Designing a minibinder against a Leptospira DUF1564 family protein

The target is a DUF1564 family protein from Leptospira.

Target sequence: MEEKFVQYLIRKKVLRRIDLRVSSDLSLLWDFAVRKTGDPKFLYSHLLQSYRIRKVGGRLSQWEFRKFARNDSRKRICVDFRDYWESACLAYGHGTSVSGFMNALLELEKDRLSRPSALFGLDRVA

Starting binder sequence: DRLYRFFVRVAKTLRRMLRELRSRSGKSAEEAERIAIIEELLSFIIENARRYFSKDRFREFLERLA

Predicted complex (target, then binder):
């Protein structure tokens, strides 16, 4: 099991692109937040930072992670592989897919990302 | 607790794969690249474990990998 997971991630490091599924009710928020950051990889990094800072691991242990239908969005994005590795480990450690995990973080950050003046914490590493 | 045990299993898997690849002679360039990737992934999971787990759990994590 873990060997297949690791081999999958090794392959993803070479390919460098992922398909992230986003629930239809969150898709516009994702797009709005991407526009504010300029690049999906910065939103991705922000969501992971929110996991660390807001310490939501306990809430995610009982979370009903989303399943994705064909009408849900598919975002083809390039992200920092270190972030993808971290998110994949966290997702599988919580018993869900990367998309399920990232949608949970997006939902938890919904109010902060919706505010026009509050583009904070998005990773603009100097 | 589930996250911690998963991290341990992944780290041990990476270490096993690395030992197996390093034990081969006459490695191709492709095999050398795979070793470098696995080394990098192992460093990432150790860094993440340090970040997400308490000091005591992180020490235990490292001991299990020794």
């Amino acid at each position: 099991m873990e060997e297949k997971f690791v081999q999958y991630l090794i392959r993803k490091k070479v390919l460098r692109r992922i398909d992230l599924r986003v629930s239809s009710d969150l898709s516009l928020l994702w797009d709005f937040a991407v526009r504010k950051t300029g690049d999906p990889k910065f939103l991705y990094s922000h969501l992971l930072q929110s996991y660390r800072i807001r310490k939501v691991g306990g809430r995610l242990s009982q979370w009903e992670f989303r399943k994705f239908a064909r009408n849900d969005s598919r975002k083809r994005i390039c992200v920092d592989f270190r972030d993808y590795w971290e998110s994949a480990c966290l997702a599988y450690g919580h018993g869900t897919s990367v998309s399920g995990f990232m949608n949970a973080l997006l939902e938890l950050e919904k109010d902060r990302l919706s505010r026009p003046s509050a583009l904070f914490g998005l990773d603009r590493v100097a | 607790d589930r996250l911690y045990r998963f991290f341990v299993r992944v780290a041990k898997t990476l270490r096993r794969m690395l030992r197996e690849l390093r034990s081969r002679s006459g490695k191709s360039a492709e095999e050398a690249e795979r070793i470098a990737i696995i080394e990098e992934l192992l460093s990432f999971i150790i860094e993440n474990a340090r970040r997400y787990f308490s000091k005591d759990r992180f020490r235990e994590f490292l001991e299990r990998l020794a």

Every structure and outcome here is computed, and none comes from measurement.

1. What does Ile38Leu + Arg51Met, in the binder's second helix, do to the starting design? Result: Predicted affinity is higher, and this becomes the current lead. Binder Arg51 forms a salt bridge with target Glu86 but sits close to the positive target Arg52. Methionine gives up the bridge and still rests against Arg52, plausibly relieving repulsion. Leu38 only grazes target Val6 and Ile10, and its share of the gain is unknown.

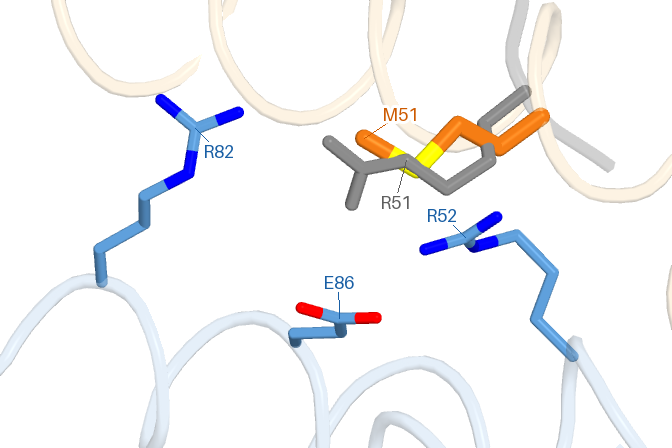
Arg51Met, with the old side chain in gray, the new in orange, and target Arg52, Arg82 and Glu86 in blue. Dashes in these pictures mark polar contacts in a single prediction; the text counts only contacts that most of the models share.

2. How does Arg9Glu + Val10Ile, in the first helix, compare? Result: The modelled interaction gets much weaker, so neither change is kept. Binder position 9 loses its salt bridge to target Glu2 and puts a negative charge beside it, a likely penalty. The larger Ile10 reaches target Glu2 and Val6 as well as Phe5 and Trp85, without rescuing the design.

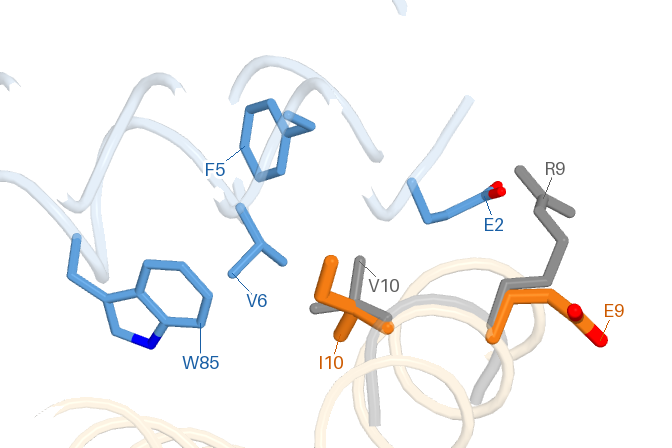
Arg9Glu + Val10Ile beside target Glu2, Phe5, Val6 and Trp85.

3. What follows from Glu20Arg + Leu41Met, one change in each helix? Result: The pair is expected to enhance affinity and joins the current lead. Binder position 20, previously without a steady partner, forms a salt bridge with target Glu3, replacing the one from binder Arg16. The flexible Met41 keeps leucine's contacts with target Phe81 and Trp85, reaches Val6 and Ile10, and adds a backbone hydrogen bond to Trp85. Either change could explain the gain.

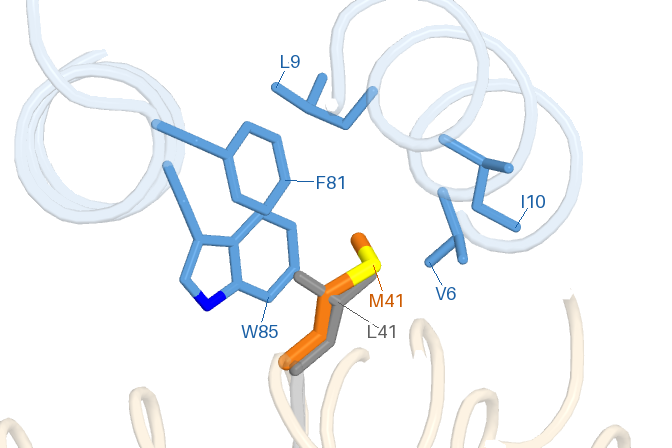
Leu41Met among target Val6, Leu9, Ile10, Phe81 and Trp85.

4. What happens with Phe44Trp + Asn48Val, a turn apart on the second helix? Result: Predicted affinity is far lower, and the current lead stands. Trp44 adds target Phe81 to the existing contacts with Arg82 and Trp85, while Val48 lies against target Glu86 as asparagine does. The larger ring may fit awkwardly, or valine may suit the helix and its charged neighbour poorly; the contacts alone do not say.

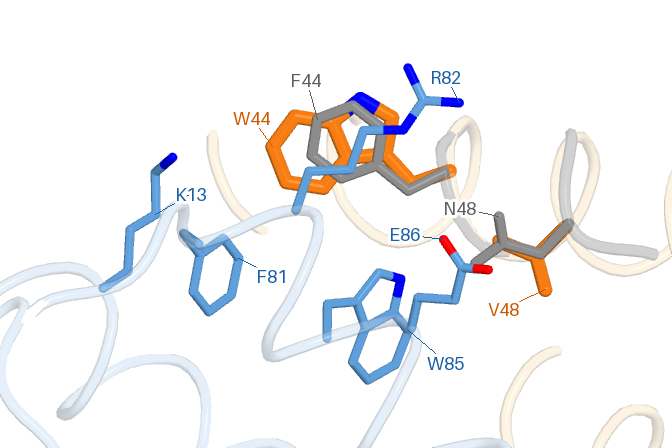
Phe44Trp + Asn48Val with target Phe81, Arg82, Trp85 and Glu86.

5. How does the binder respond to Leu3Ala + Glu40Arg? Result: The modelled interaction gets much weaker, and the pair is dropped. No reliable bound arrangement emerges, so only the old contacts offer clues. Alanine would shorten the side chain covering target Leu90 and Gly93, and arginine would replace a salt bridge to target Lys13 with a like charge.

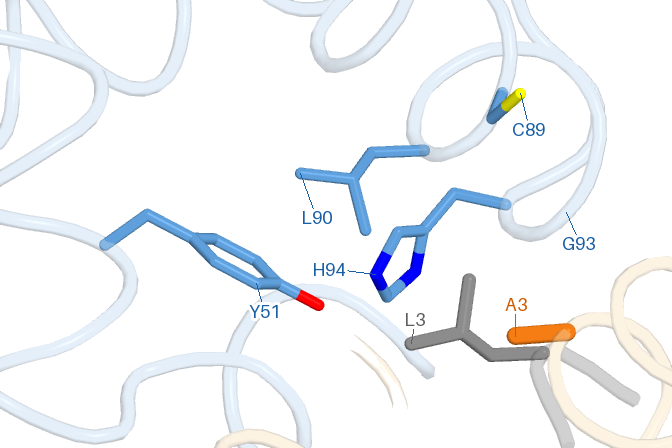
The site of Leu3Ala, near target Leu90, Gly93 and His94.

6. What is the effect of Thr13Leu + Phe44Glu + Asn48Tyr + Tyr52Phe? Result: These changes are expected to reduce affinity greatly and are not kept. Leu13 gains target Val6, Glu44 pairs with target Arg82, and Tyr48 reaches target Trp85. However, Phe52 lacks the hydroxyl that hydrogen-bonds to target Glu86, and the first helix loses some packing against target Glu2, Phe5 and Leu90. Those losses may outweigh the additions.

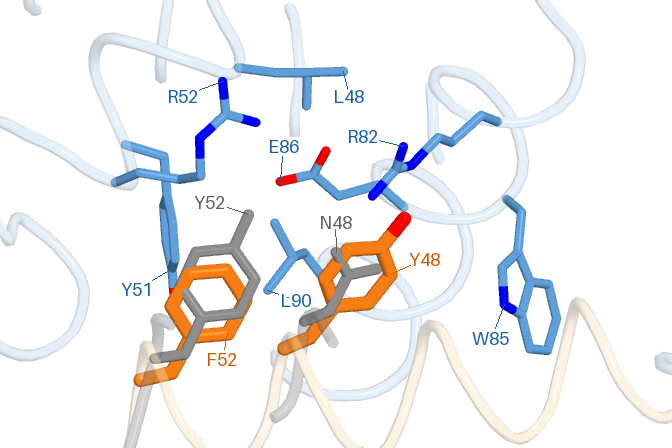
Asn48Tyr + Tyr52Phe near target Tyr51, Arg52, Trp85, Glu86 and Leu90.

7. Where does Leu14Val + Arg34Glu + Phe44Ile + Ile45Leu take the design? Result: The modelled interaction gets stronger, and all four changes enter the current lead. Leu45 extends from target Trp85 to Cys89, while Ile44 preserves phenylalanine's contacts with target Arg82 and Trp85. Val14 keeps target Val6 but leaves Trp85, and Glu34 still meets target Ile10. Binder Leu3 also gains target His94, suggesting that the helices settle more comfortably, though no single change can be credited.

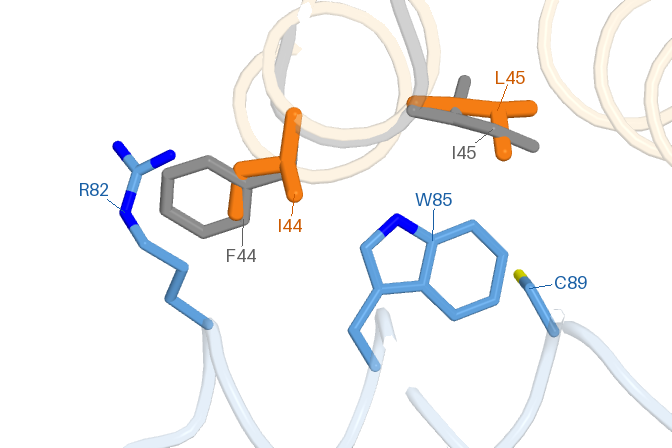
Phe44Ile + Ile45Leu against target Arg82, Trp85 and Cys89.

8. What comes of Val14Ile + Ile44Ser + Asn48Phe + Met51Tyr? Result: Predicted affinity is about the same, so the current lead stays. Ile14 regains target Trp85, and Tyr51 remains on target Arg52. Ser44 trades packing against target Arg82 and Trp85 for a hydrogen bond to Arg82, while Phe48 spreads onto both residues, perhaps making up for the smaller neighbour.

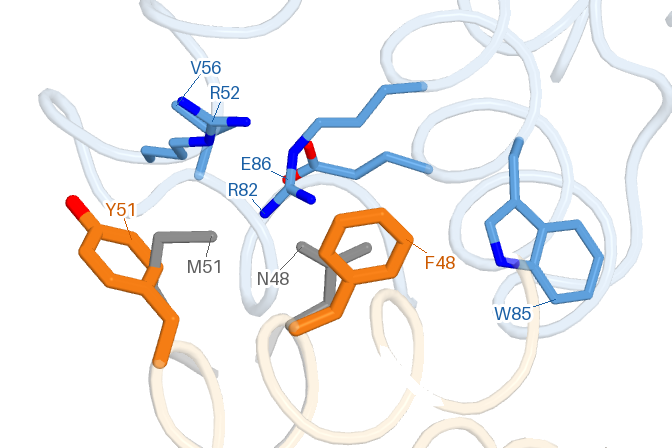
Asn48Phe + Met51Tyr with target Arg52, Arg82, Trp85 and Glu86.

9. How does Leu3Ala + Asn48Tyr fare? Result: Predicted affinity is much lower, and both changes are discarded. Binder Leu3 spans target Leu90, Gly93 and His94, whereas alanine reaches only Gly93, and binder Phe7 also leaves Leu90. Tyr48 gains a hydrogen bond to target Glu86 and contact with Leu90. Together with design 5, this suggests that leucine's bulk matters, although neither design isolates it.

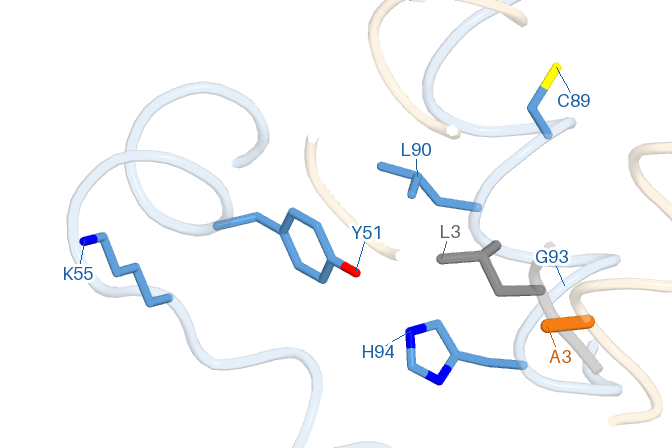
Leu3Ala facing target Leu90, Gly93 and His94.

10. What does Phe7Met + Arg9Ser + Met41Gln + Glu47Asp do? Result: The modelled interaction gets far weaker, leaving the current lead in place. Met7 loses the ring's contacts with target Cys89 and Leu90, and Ser9 exchanges the salt bridge to target Glu2 for a hydrogen bond. Gln41 loses target Leu9 and places a polar amide by Phe81 and Trp85. Asp47 retains the bridge to target Arg82, making the other changes likelier causes.

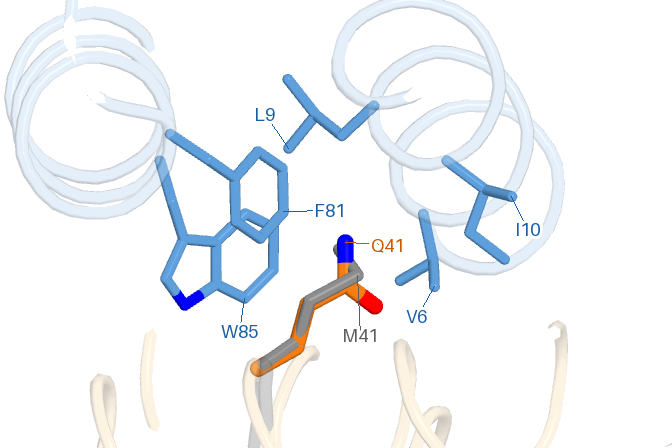
Met41Gln among target Leu9, Phe81 and Trp85.

11. What about Arg2Gln + Ser25Gly? Result: Affinity is expected to stay much the same, and the pair is not adopted. Binder Arg2 rests on target Gly93, while glutamine just brushes Gly93, His94 and Gly95. Position 25, in the binder's loop, has no lasting target contact with either residue. Both positions appear peripheral.

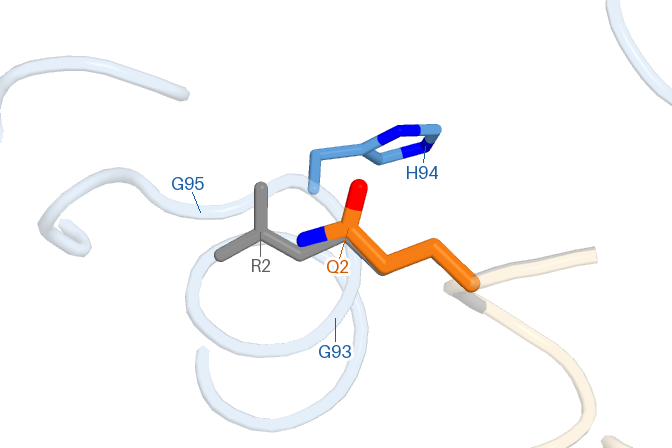
Arg2Gln beside target Gly93, His94 and Gly95.

12. How does Arg20Glu + Asn48Phe compare with the current lead? Result: It is expected to reduce affinity sharply and is set aside. Phe48 again adds target Arg82 and Trp85, but binder position 20 loses its salt bridge to target Glu3. Because Phe48 is tolerated in design 8, the charge reversal is the likelier cause, although the ring has different neighbours there.

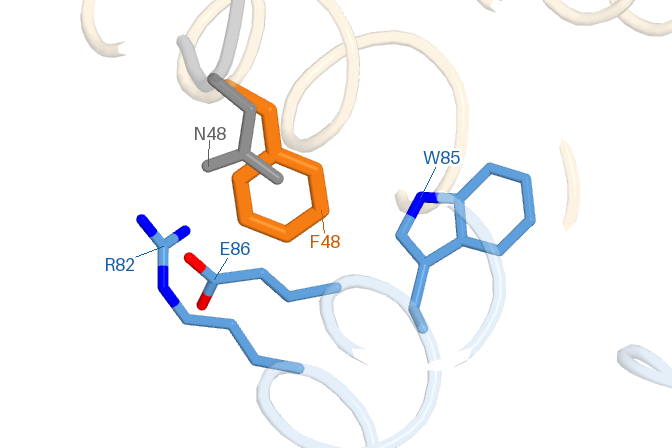
Asn48Phe against target Arg82, Trp85 and Glu86.

13. What happens with Leu3Ser + Arg9His + Ile44Trp + Met51Gln? Result: Predicted affinity is far lower, and nothing carries forward. Ser3 loses target Leu90, His9 lacks the salt bridge to target Glu2, and Gln51 leaves target Arg52. Trp44 adds target Glu86 and Cys89, yet binder Val10 and Met41 lose target Trp85 and Phe81, respectively. The large ring may displace existing packing.

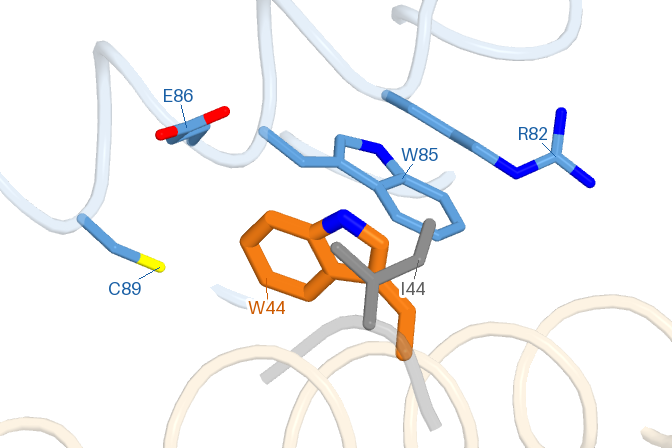
Ile44Trp with target Arg82, Trp85, Glu86 and Cys89.

14. What is the outcome of Arg16Met + Ile37Tyr? Result: The modelled interaction gets much weaker, so the current lead remains. Met16 only skims target Glu3, where arginine has no steady contact. Tyr37 keeps target Ile10 and Lys13, adds Phe81 and hydrogen-bonds to the backbone of Leu9. Nearby, binder Glu34 loses target Ile10, but the contacts do not readily explain so large a drop.

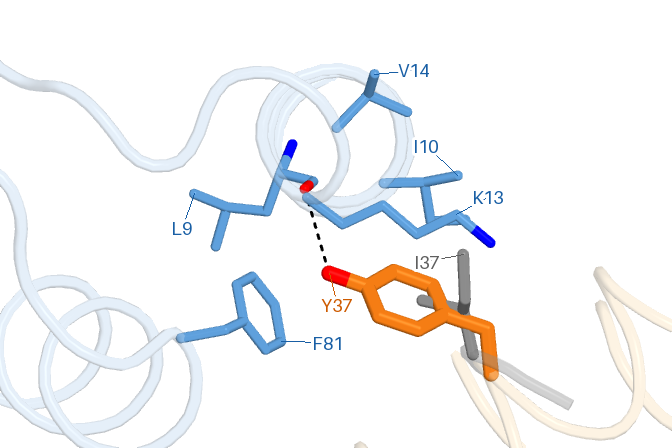
Ile37Tyr near target Leu9, Ile10, Lys13 and Phe81.

15. How does Arg9Val + Arg20Gln + Glu33Tyr + Asn48Ser turn out? Result: Predicted affinity is lower, and the changes are dropped. The salt bridges from binder positions 9 and 20 to target Glu2 and Glu3 disappear, and Tyr33 loses a faint contact with target Val14. Binder Arg16 resumes its bridge to Glu3 and Ser48 hydrogen-bonds to target Glu86, which may soften the loss.

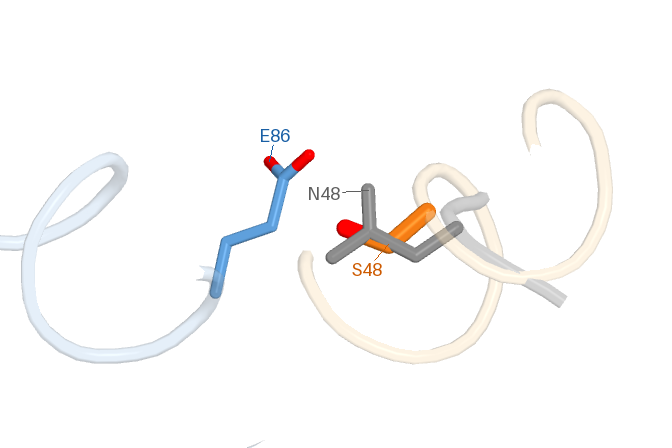
Asn48Ser beside target Glu86.

16. What follows from Arg2Gln + Ala29Arg? Result: The modelled interaction is essentially unchanged, and so the current lead is retained. Gln2 lies against target Gly93 as arginine does, and binder position 29, in the second helix, has no steady partner before or after. As in design 11, the charge at position 2 seems dispensable.

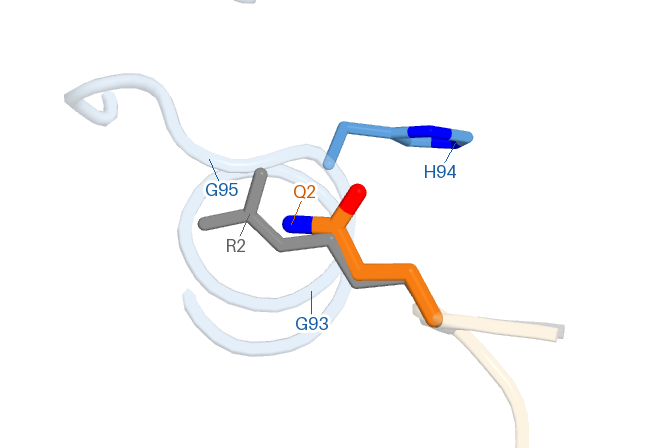
Arg2Gln near target Gly93, His94 and Gly95.

17. What does Leu3His + Met41Val bring? Result: The pair is expected to reduce affinity greatly and is rejected. His3 hydrogen-bonds to target His94 but loses Leu90. The shorter Val41 still meets target Phe81 and Trp85, but loses Leu9 and the backbone hydrogen bond to Trp85. The new polar contact apparently cannot replace the lost hydrophobic reach.

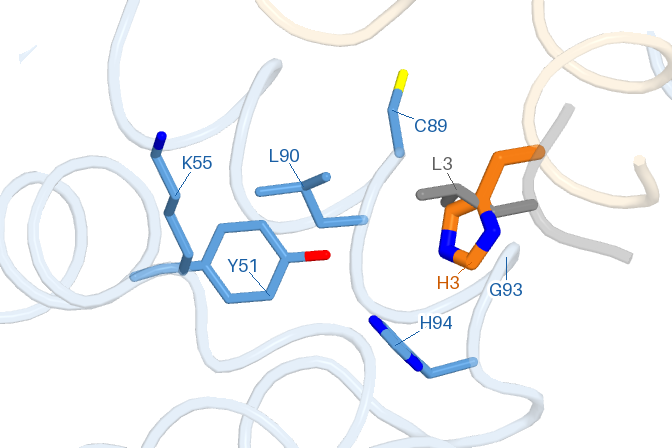
Leu3His facing target Leu90, Gly93 and His94.

18. How does the binder respond to Phe6Val + Glu33Leu + Glu34Phe + Glu40Tyr? Result: Predicted affinity is much lower, and the current lead holds. Val6 on the binder keeps target Tyr92 and Gly93 but no longer reaches Phe5 or Cys89. Tyr40 trades the salt bridge with target Lys13 for contact with Phe81. Leu33 and Phe34 find no steady partner, and binder positions 34 and 37 both leave target Ile10, so the added hydrophobic surface seems largely unused.

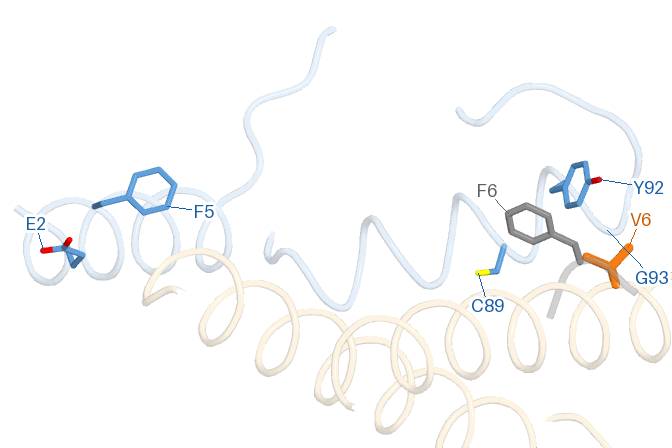
Phe6Val among target Phe5, Cys89, Tyr92 and Gly93.

19. What is the effect of Leu45Tyr + Tyr52Met? Result: The modelled interaction gets far weaker, and neither change is kept. The binder cannot be placed with confidence, so its new contacts are unknown. Tyrosine may be too large for leucine's place against target Trp85 and Cys89. Methionine removes a ring that meets target Tyr51, Arg52, Lys55 and Leu90, along with the hydroxyl bonded to Glu86.

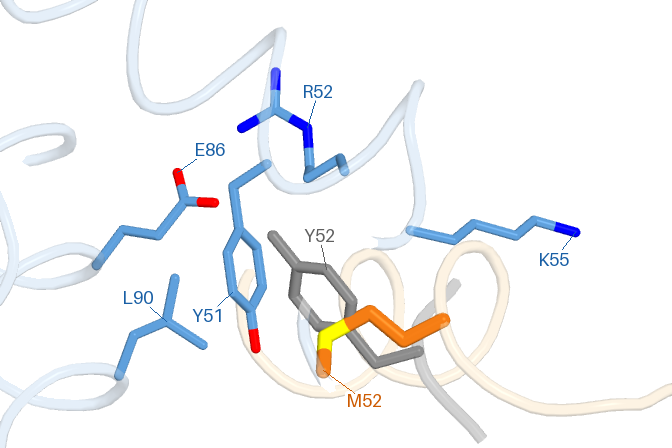
The site of Tyr52Met, near target Tyr51, Arg52, Lys55, Glu86 and Leu90.

The best overall is design 7, whose predicted affinity is far higher than the starting binder's. It carries Leu14Val + Glu20Arg + Arg34Glu + Ile38Leu + Leu41Met + Phe44Ile + Ile45Leu + Arg51Met.

Final binder sequence: DRLYRFFVRVAKTVRRMLRRLRSRSGKSAEEAEEIAILEEMLSILIENARMYFSKDRFREFLERLA

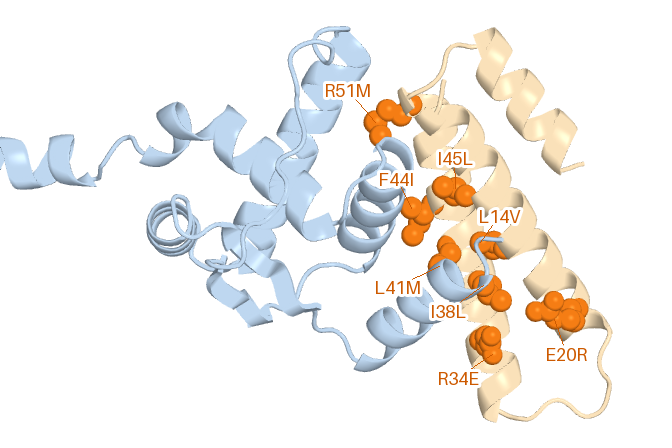
The final complex, with the target in pale blue, the binder in pale orange, and side chains that differ from the start as orange spheres.

The predictions favor two helices presenting a well-fitted hydrophobic face, though each position's role is inferred from combined changes. On the binder, Leu3, Phe6 and Phe7 cover the patch around target Cys89, Leu90 and Gly93. Binder Val10, Met41, Ile44 and Leu45 surround target Trp85 with nonaromatic, hydrophobic side chains. Binder Tyr52 supplies both a ring for packing and a hydroxyl for target Glu86.

Around that face, the predictions favor complementary charges: binder Arg9 and Arg20 for target Glu2 and Glu3, binder Glu40 and Glu47 for target Lys13 and Arg82, and an uncharged residue such as binder Met51 beside target Arg52. They disfavor designs that shrink binder positions 3 or 6, remove the rings at 7 or 52, make 41 short or polar, or break the salt bridges from 9, 20 or 40. Designs with tryptophan at 44 or tyrosine at 37 or 45 also fare poorly, and extra contacts alone do not ensure higher predicted affinity.